# Reading a minibinder interface on NusG

A tyrosine on one strand of the transcription antitermination factor NusG offers a binder both an aromatic ring to lean on and a hydroxyl for hydrogen bonding. Our 66-residue minibinder lays its second helix against this tyrosine and pairs its third strand with a nearby target loop.

Target sequence: MTTHEGENKSWYAIYVKSRCEKKAWQKLTDKGIECYLPLHEKVRQWSDRKKKVTIPLLPGYLFVHIHPHEMNCTLQTDHVLCFITTAGKASVIRDEEIQTLKRILAPEELTIGLSAEAVAPGQQVEVIAGPLRGMQGELIQLKGKKVVGVHIRQIPYTITVDIPLAHLIVIPNQ

Starting binder: MKYPWYIIVVKGKEVKIFALESEEEFLKKAELAKKEGYFEIFSMKAESEKDVKKAKEIFEELKKNQ

Folding the sequences together gives this model.
């Protein structure tokens, strides 16, 4: 048997213990494993003041950019439970999906949300103005409001972004 | 001792675990779950009690996030 591969890293999603996302990220990073934990800021009312906190956007999910030979080391890291699979095999996440997440989370002025709800399919749209210009997504209705939804394959959440309708054009679904 | 195939799927707030007796049953369940709008999170052919414990741990952790 000849092994021919592993020259390039691939992105994978992993699932980690509840409320241990930042800890898992730190331990993976300390081992030299390239990883990405999507975080977003929320303002929380605390006693007599407001406080900004950064929390995982996707509870329980973390992304690693690894060679296949790094999979065991990743799994042996504290708090890591498993790779996300498709038909029993670790699912590769597309580079563009990771980059879209980073773009969505970089601007401070965007309103970002997360929905685990099943949503009706909506119109395909492209952003034509603002920091997300060129991004494509789905215009969906959630709780009486229209938002742009973005999906990552095998992640059971829809990431929502409030983008003014004037900054969107409808594009063909077919 | 014969151990099952586990599959864990998510749809909205629902988290389900199935234990199947064969690869054929596992593949059929995986395809049916996909057609019903579920996301596969994890699956494995269990080969030990350690694998059984792992599958159940993953299931419980997923429920905590729902």
């Amino acid at each position: 048997m000849t092994t021919h591969e592993g020259e390039n890293k691939s992105w994978y999603a992993i699932y980690v213990k509840s409320r241990c996302e930042k800890k898992a990220w730190q331990k993976l990073t300390d081992k030299g494993i390239e990883c990405y934990l999507p975080l977003h800021e929320k303002v929380r009312q605390w006693s007599d003041r407001k406080k900004k906190v950064t929390i995982p956007l996707l509870p329980g999910y973390l992304f690693v950019h690894i060679h296949p030979h790094e999979m065991n080391c990743t799994l042996q890291t504290d708090h890591v439970l498993c790779f996300i699979t498709t038909a029993g095999k670790a699912s590769v996440i597309r580079d563009e999906e990771i980059q879209t997440l980073k773009r969505i989370l970089a601007p401070e002025e965007l309103t970002i949300g997360l929905s685990a709800e099943a949503v009706a399919p909506g119109q395909q749209v492209e952003v034509i103005a603002g920091p997300l210009r060129g991004m494509q997504g789905e215009l969906i209705q959630l709780k009486g409001k229209k938002v742009v939804g973005v999906h990552i394959r095998q992640i059971p959440y829809t990431i929502t972004v409030d983008i003014p309708l004037a900054h969107l054009i409808v594009i063909p679904n077919q | 001792m014969k151990y099952p195939w586990y599959i864990i799927v998510v749809k909205g707030k629902e988290v389900k675990i199935f234990a199947l007796e064969s690869e054929e049953e596992f593949l059929k369940k995986a395809e049916l779950a996909k057609k019903e709008g579920y996301f596969e999170i994890f699956s494995m052919k269990a080969e030990s009690e350690k694998d059984v414990k792992k599958a159940k741990e993953i299931f419980e952790e997923l429920k905590k996030n729902q």

All structures and binding outcomes here are computed predictions, untested by experiment. Each mutant is compared with the parent sequence, meaning the best design up to that point, and mutations always refer to the binder.

## The third strand and the second helix

Given I41Y+F42Y+S43T, predicted binding drops sharply. In the parent, binder Ile41 pairs backbone to backbone with target Thr85, Phe42 rests on target Cys82, and Ser43 hydrogen-bonds to target Thr85 and Gly88. The mutant cannot be placed reliably. Added bulk may disturb the strand pairing, but no single mutation can be blamed.

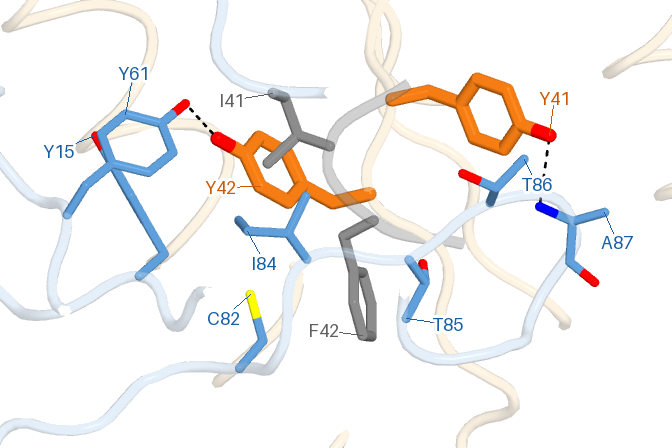
I41Y+F42Y near target Cys82, Ile84 and Thr85, with old side chains gray, new ones orange and target residues blue. Only one of the repeated predictions is pictured each time, with dashes for its possible hydrogen bonds; the text goes by what most predictions agree on, which may be fewer bonds.

If we introduce I41L+S43V+E61Q, we see much looser modelled binding. Binder Leu41 preserves the backbone pairing, and Gln61 hydrogen-bonds around target Tyr15. Binder Val43 touches target Gly88 but loses the serine's hydrogen bonds. That loss may matter, as may the missing charge at position 61.

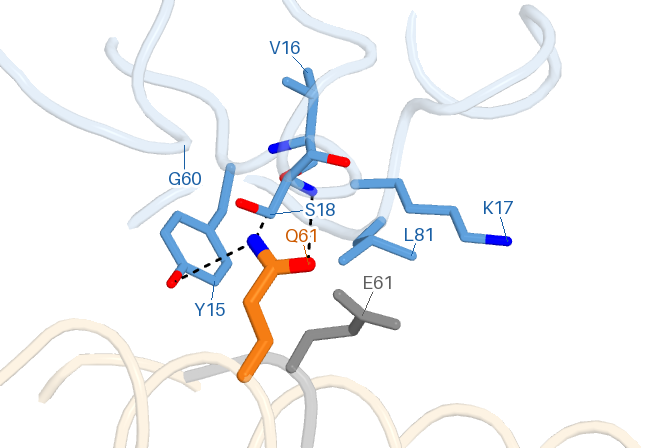
E61Q beside target Tyr15, Val16, Lys17 and Ser18.

One would expect the E61D mutant to bind more tightly than the parent. Aspartate keeps the glutamate's charge and contacts, while adding packing and a side-chain hydrogen bond to target Tyr15. Being one methylene shorter, it probably places its carboxylate better for that hydroxyl. This mutant becomes the parent sequence.

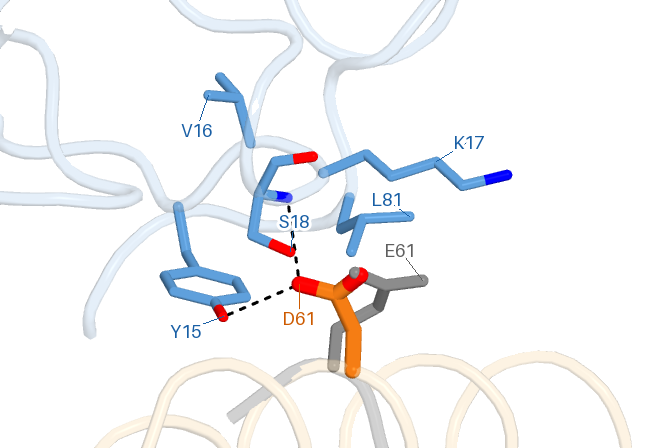
E61D beside target Tyr15, Lys17, Ser18 and Leu81.

For F26Y+F39L+E40F, computed binding goes far down. Binder Glu40 hydrogen-bonds to target Thr85 and the backbone of Ala87 and Gly88, which a phenylalanine side chain cannot do. Binder Leu39 also loses target Ile155, while Tyr26 still meets target Ala87. Losing the polar hold on the loop is a plausible cause.

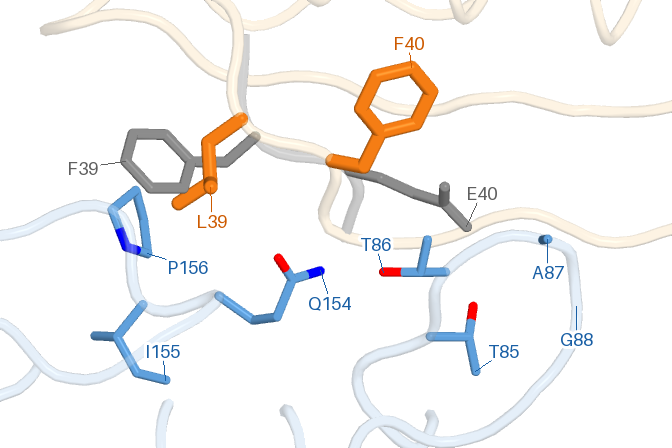
F39L+E40F near target Thr85 to Gly88 and Gln154 to Pro156.

Predicted binding, given E40R+S43V+N65L, falls steeply. The mutations reverse the charge facing the target's Thr85 loop, remove a hydroxyl there, and replace the amide that bonds to target Tyr15. No dependable bound arrangement emerges, so their separate costs are unknown.

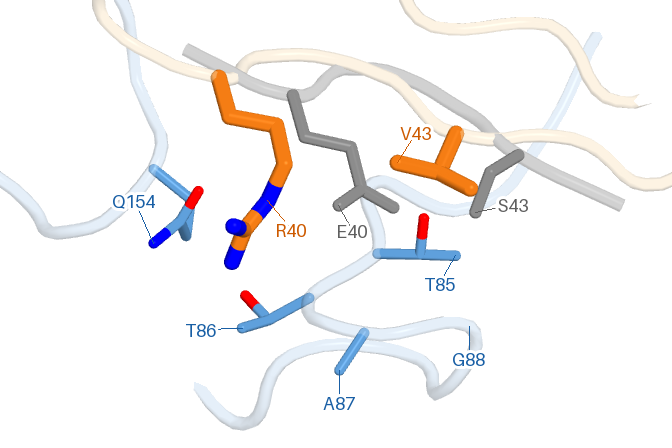
E40R+S43V near target Thr85, Thr86, Ala87 and Gly88.

## The periphery and the patch at target Cys82

With V9A+E14K+E47Q, we see looser predicted binding. None of these positions has a lasting target contact before or after. The backbone of binder Asp61 loses its bond to target Tyr15, suggesting an indirect effect that the contacts leave unexplained.

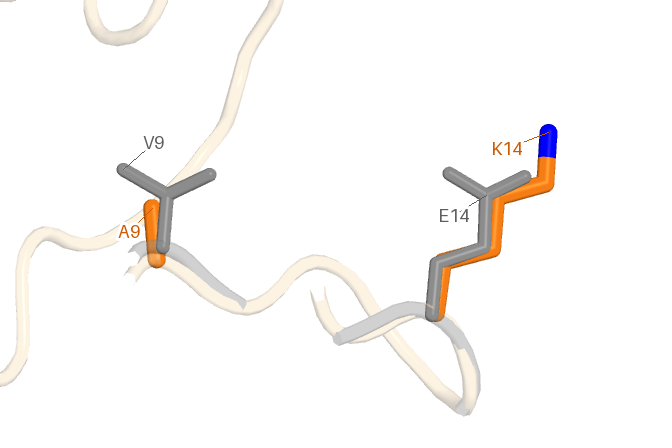
V9A+E14K, with no target residue near enough to draw.

The G12L+F26L+F42D mutant is expected to bind about as tightly as the parent. Binder Leu12 reaches target Glu117, Leu26 leaves target Ala87, and Asp42 still touches target Cys82. The binder's Asp61 backbone bond disappears here too, so that loss need not be costly. Gains and losses may cancel, and the parent stays.

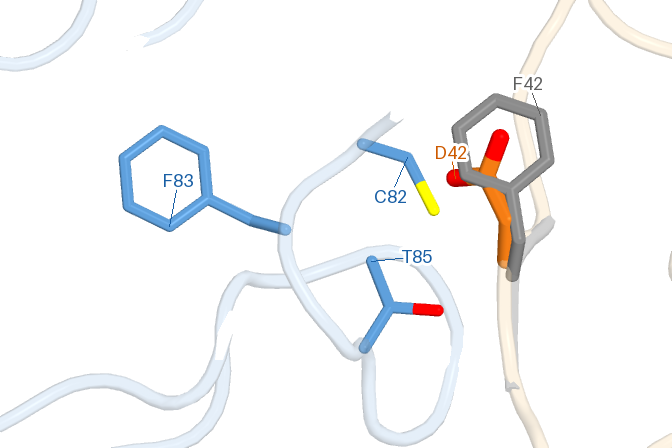
F42D beside target Cys82, Phe83 and Thr85.

## The binder's C-terminal end

On F26T+L62Y+Q66F, the prediction is that binding goes up. Where binder Leu62 only rests against target Tyr15, Tyr62 packs against target Tyr15 and Tyr61, hydrogen-bonding to the former through its backbone and the latter through its hydroxyl. Binder Phe66 grazes target Ala116 and Tyr157, and binder Leu27 takes over the Ala87 contact from position 26. The new tyrosine looks useful, though its share is not isolated. All three mutations carry forward.

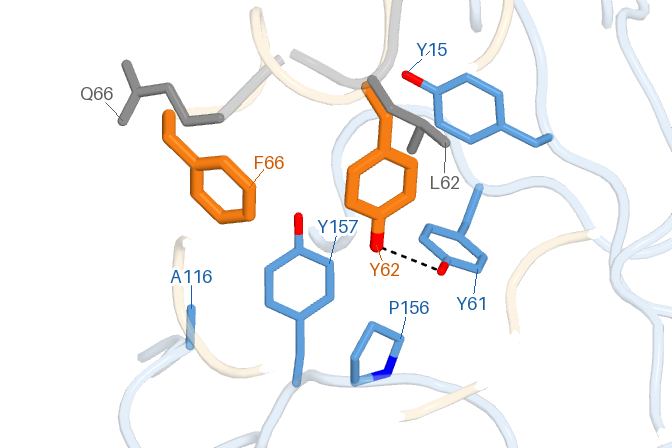
L62Y+Q66F among target Tyr15, Tyr61, Ala116 and Tyr157.

Given F66W, modelled binding drops. Yet tryptophan packs against target Pro59, Leu114 and Tyr157, and hydrogen-bonds to Tyr157 and the Pro59 backbone. These richer contacts do not explain the decline; perhaps the larger ring is awkward to accommodate. Binder Phe66 stays.

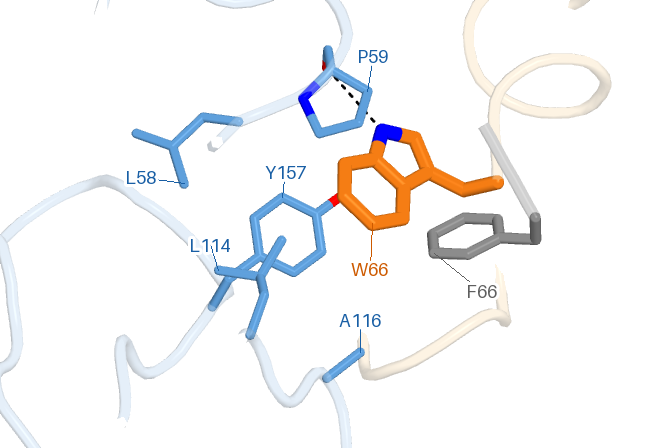
F66W near target Pro59, Leu114 and Tyr157.

## Around target Pro156 and Tyr15

If we introduce F39Y, predicted binding holds steady. Either ring lies against target Gln154, Ile155 and Pro156, and the hydroxyl adds a bond to target His151. That bond may merely replace one to water. The parent keeps its phenylalanine.

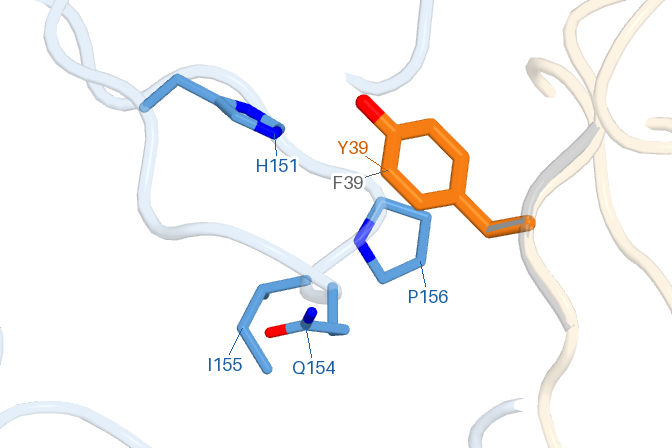
F39Y beside target His151, Gln154, Ile155 and Pro156.

One would expect the reversion D61E to bind more weakly. Glutamate still touches target Lys17 and Leu81 but loses Tyr15, and the backbone of binder Tyr62 loses its bond to that tyrosine too. The shorter acid is thus favored in both backgrounds, and it remains.

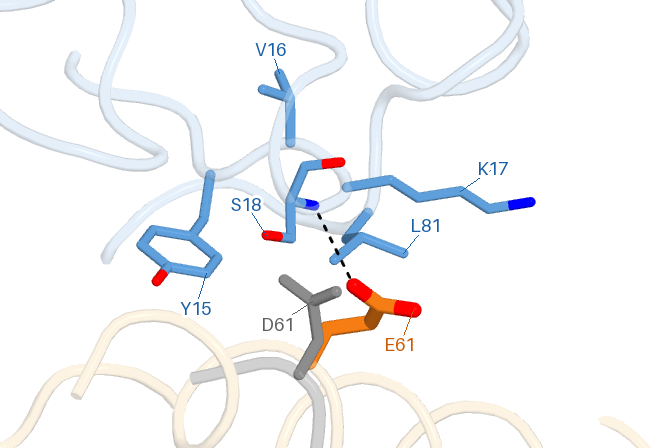
D61E beside target Tyr15, Lys17, Ser18 and Leu81.

## Across the strand and helix

For I17M+F42Y+V52M, computed binding goes up. Binder Tyr42 rests on target Cys82 as phenylalanine does, neither methionine holds a target contact, and binder Ser43 loses its bond to target Gly88. The contacts do not account for the gain. Still, Tyr42 is evidently acceptable here, although it also appears in the much weaker first mutant. All three mutations join the parent sequence.

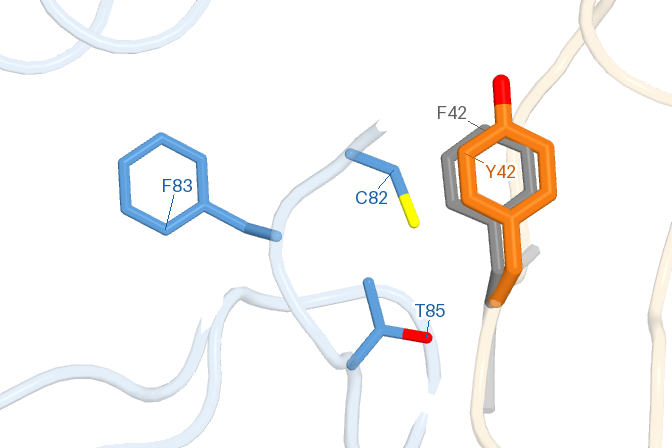
F42Y beside target Cys82, Phe83 and Thr85.

Given L27M+I41A+K54E, predicted binding plunges. In the parent, binder Leu27 meets target Ala87, Ile41 pairs with target Thr85, and Lys54 brushes target Val80 and Leu81. The mutant finds no convincing placement. Alanine retains the backbone groups needed for pairing, but its weaker preference for strands may contribute.

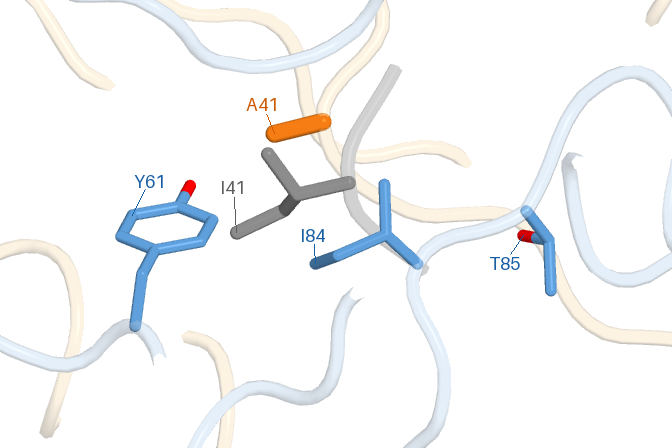
I41A near target Tyr61, Ile84 and Thr85.

Introducing G12A+F39G+Y62F gives much looser modelled binding. Binder Gly39 abandons the target's Gln154 to Pro156 stretch, and Phe62 keeps its packing on target Tyr15 but loses its hydrogen bonds and its contact with target Tyr61. Either loss could outweigh the new contact between binder Ala12 and target Glu117.

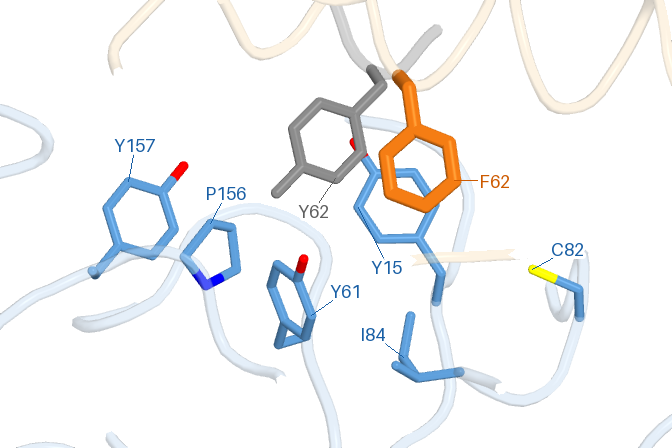
Y62F near target Tyr15, Tyr61 and Tyr157.

We would expect E40L+I41M+D61H to bind far more weakly. Both acids, hydrogen-bonded in the parent to the target's Thr85 loop and Tyr15 region, are replaced along with the strand-pairing residue. Their loss is a reasonable suspect, but there is no trustworthy complex to inspect.

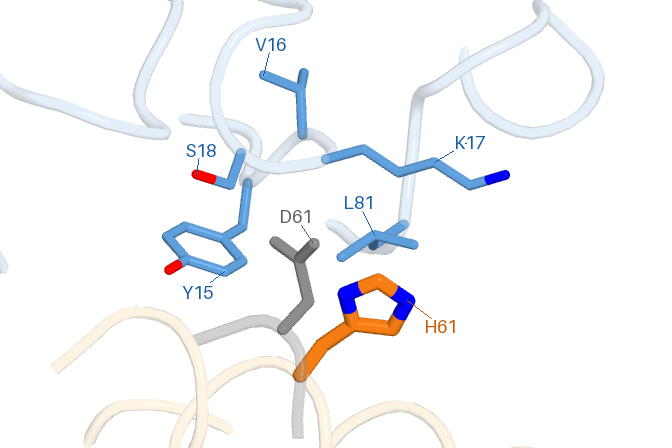
D61H near target Tyr15, Lys17, Ser18 and Leu81.

With G12Y+K54M+N65Y, predicted binding goes down markedly. Binder Tyr12 and Met54 settle against target Ala116 and Leu81, respectively. Binder Tyr65 trades the asparagine's bonds to target Tyr15 and Ser18 for bonds to Glu21 and the Gly60 backbone, while binder Asp61 loses its backbone bond to target Tyr15. The added bulk may unsettle this polar network.

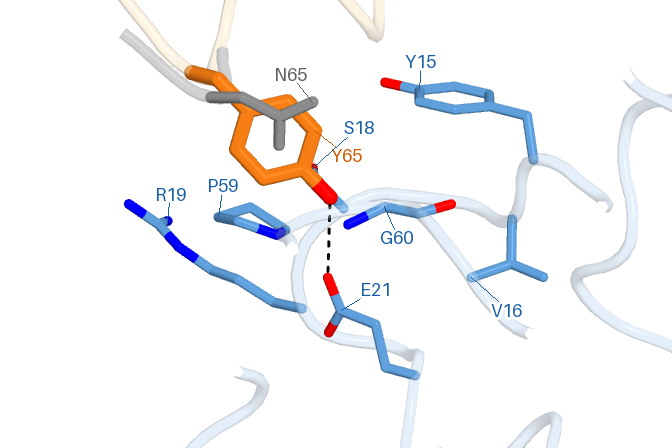
N65Y among target Tyr15, Ser18, Glu21, Pro59 and Gly60.

## The whole interface

The best design carries I17M+F26T+F42Y+V52M+E61D+L62Y+Q66F. Its interface is modelled with confidence, and it is predicted to bind far better than the starting binder.

Final binder: MKYPWYIIVVKGKEVKMFALESEEETLKKAELAKKEGYFEIYSMKAESEKDMKKAKEIFEDYKKNF

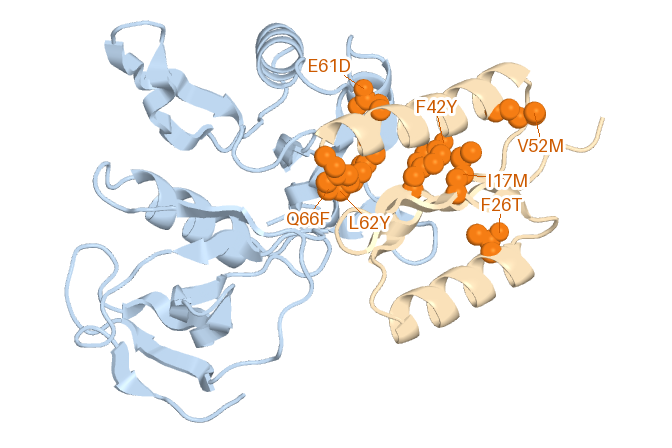
The final complex, with the target pale blue, the binder pale orange and side chains that differ from the start as orange spheres.

On the binder's helix, the predictions favor side chains that hydrogen-bond around target Tyr15. The clearest preference is a short acid at 61, supported by single mutations in both directions. Tyrosine at 62, reaching target Tyr61, and asparagine at 65 complete the network, though their evidence comes from combined mutations. Binder Glu57 and Ile58, never varied, pack against target Leu81.

On the binder's strand, the predictions favor an aromatic ring at 39 against target Gln154 to Pro156, with glutamate at 40, isoleucine at 41 and serine at 43 along the target's Thr85 loop. Position 42 appears more tolerant. They argue against tryptophan at 66, a longer acid at 61, and trading the polar anchors for hydrophobic bulk. Every mutant altering binder position 40, 41, 43 or 65 is predicted to bind much more weakly, although each carries other mutations too.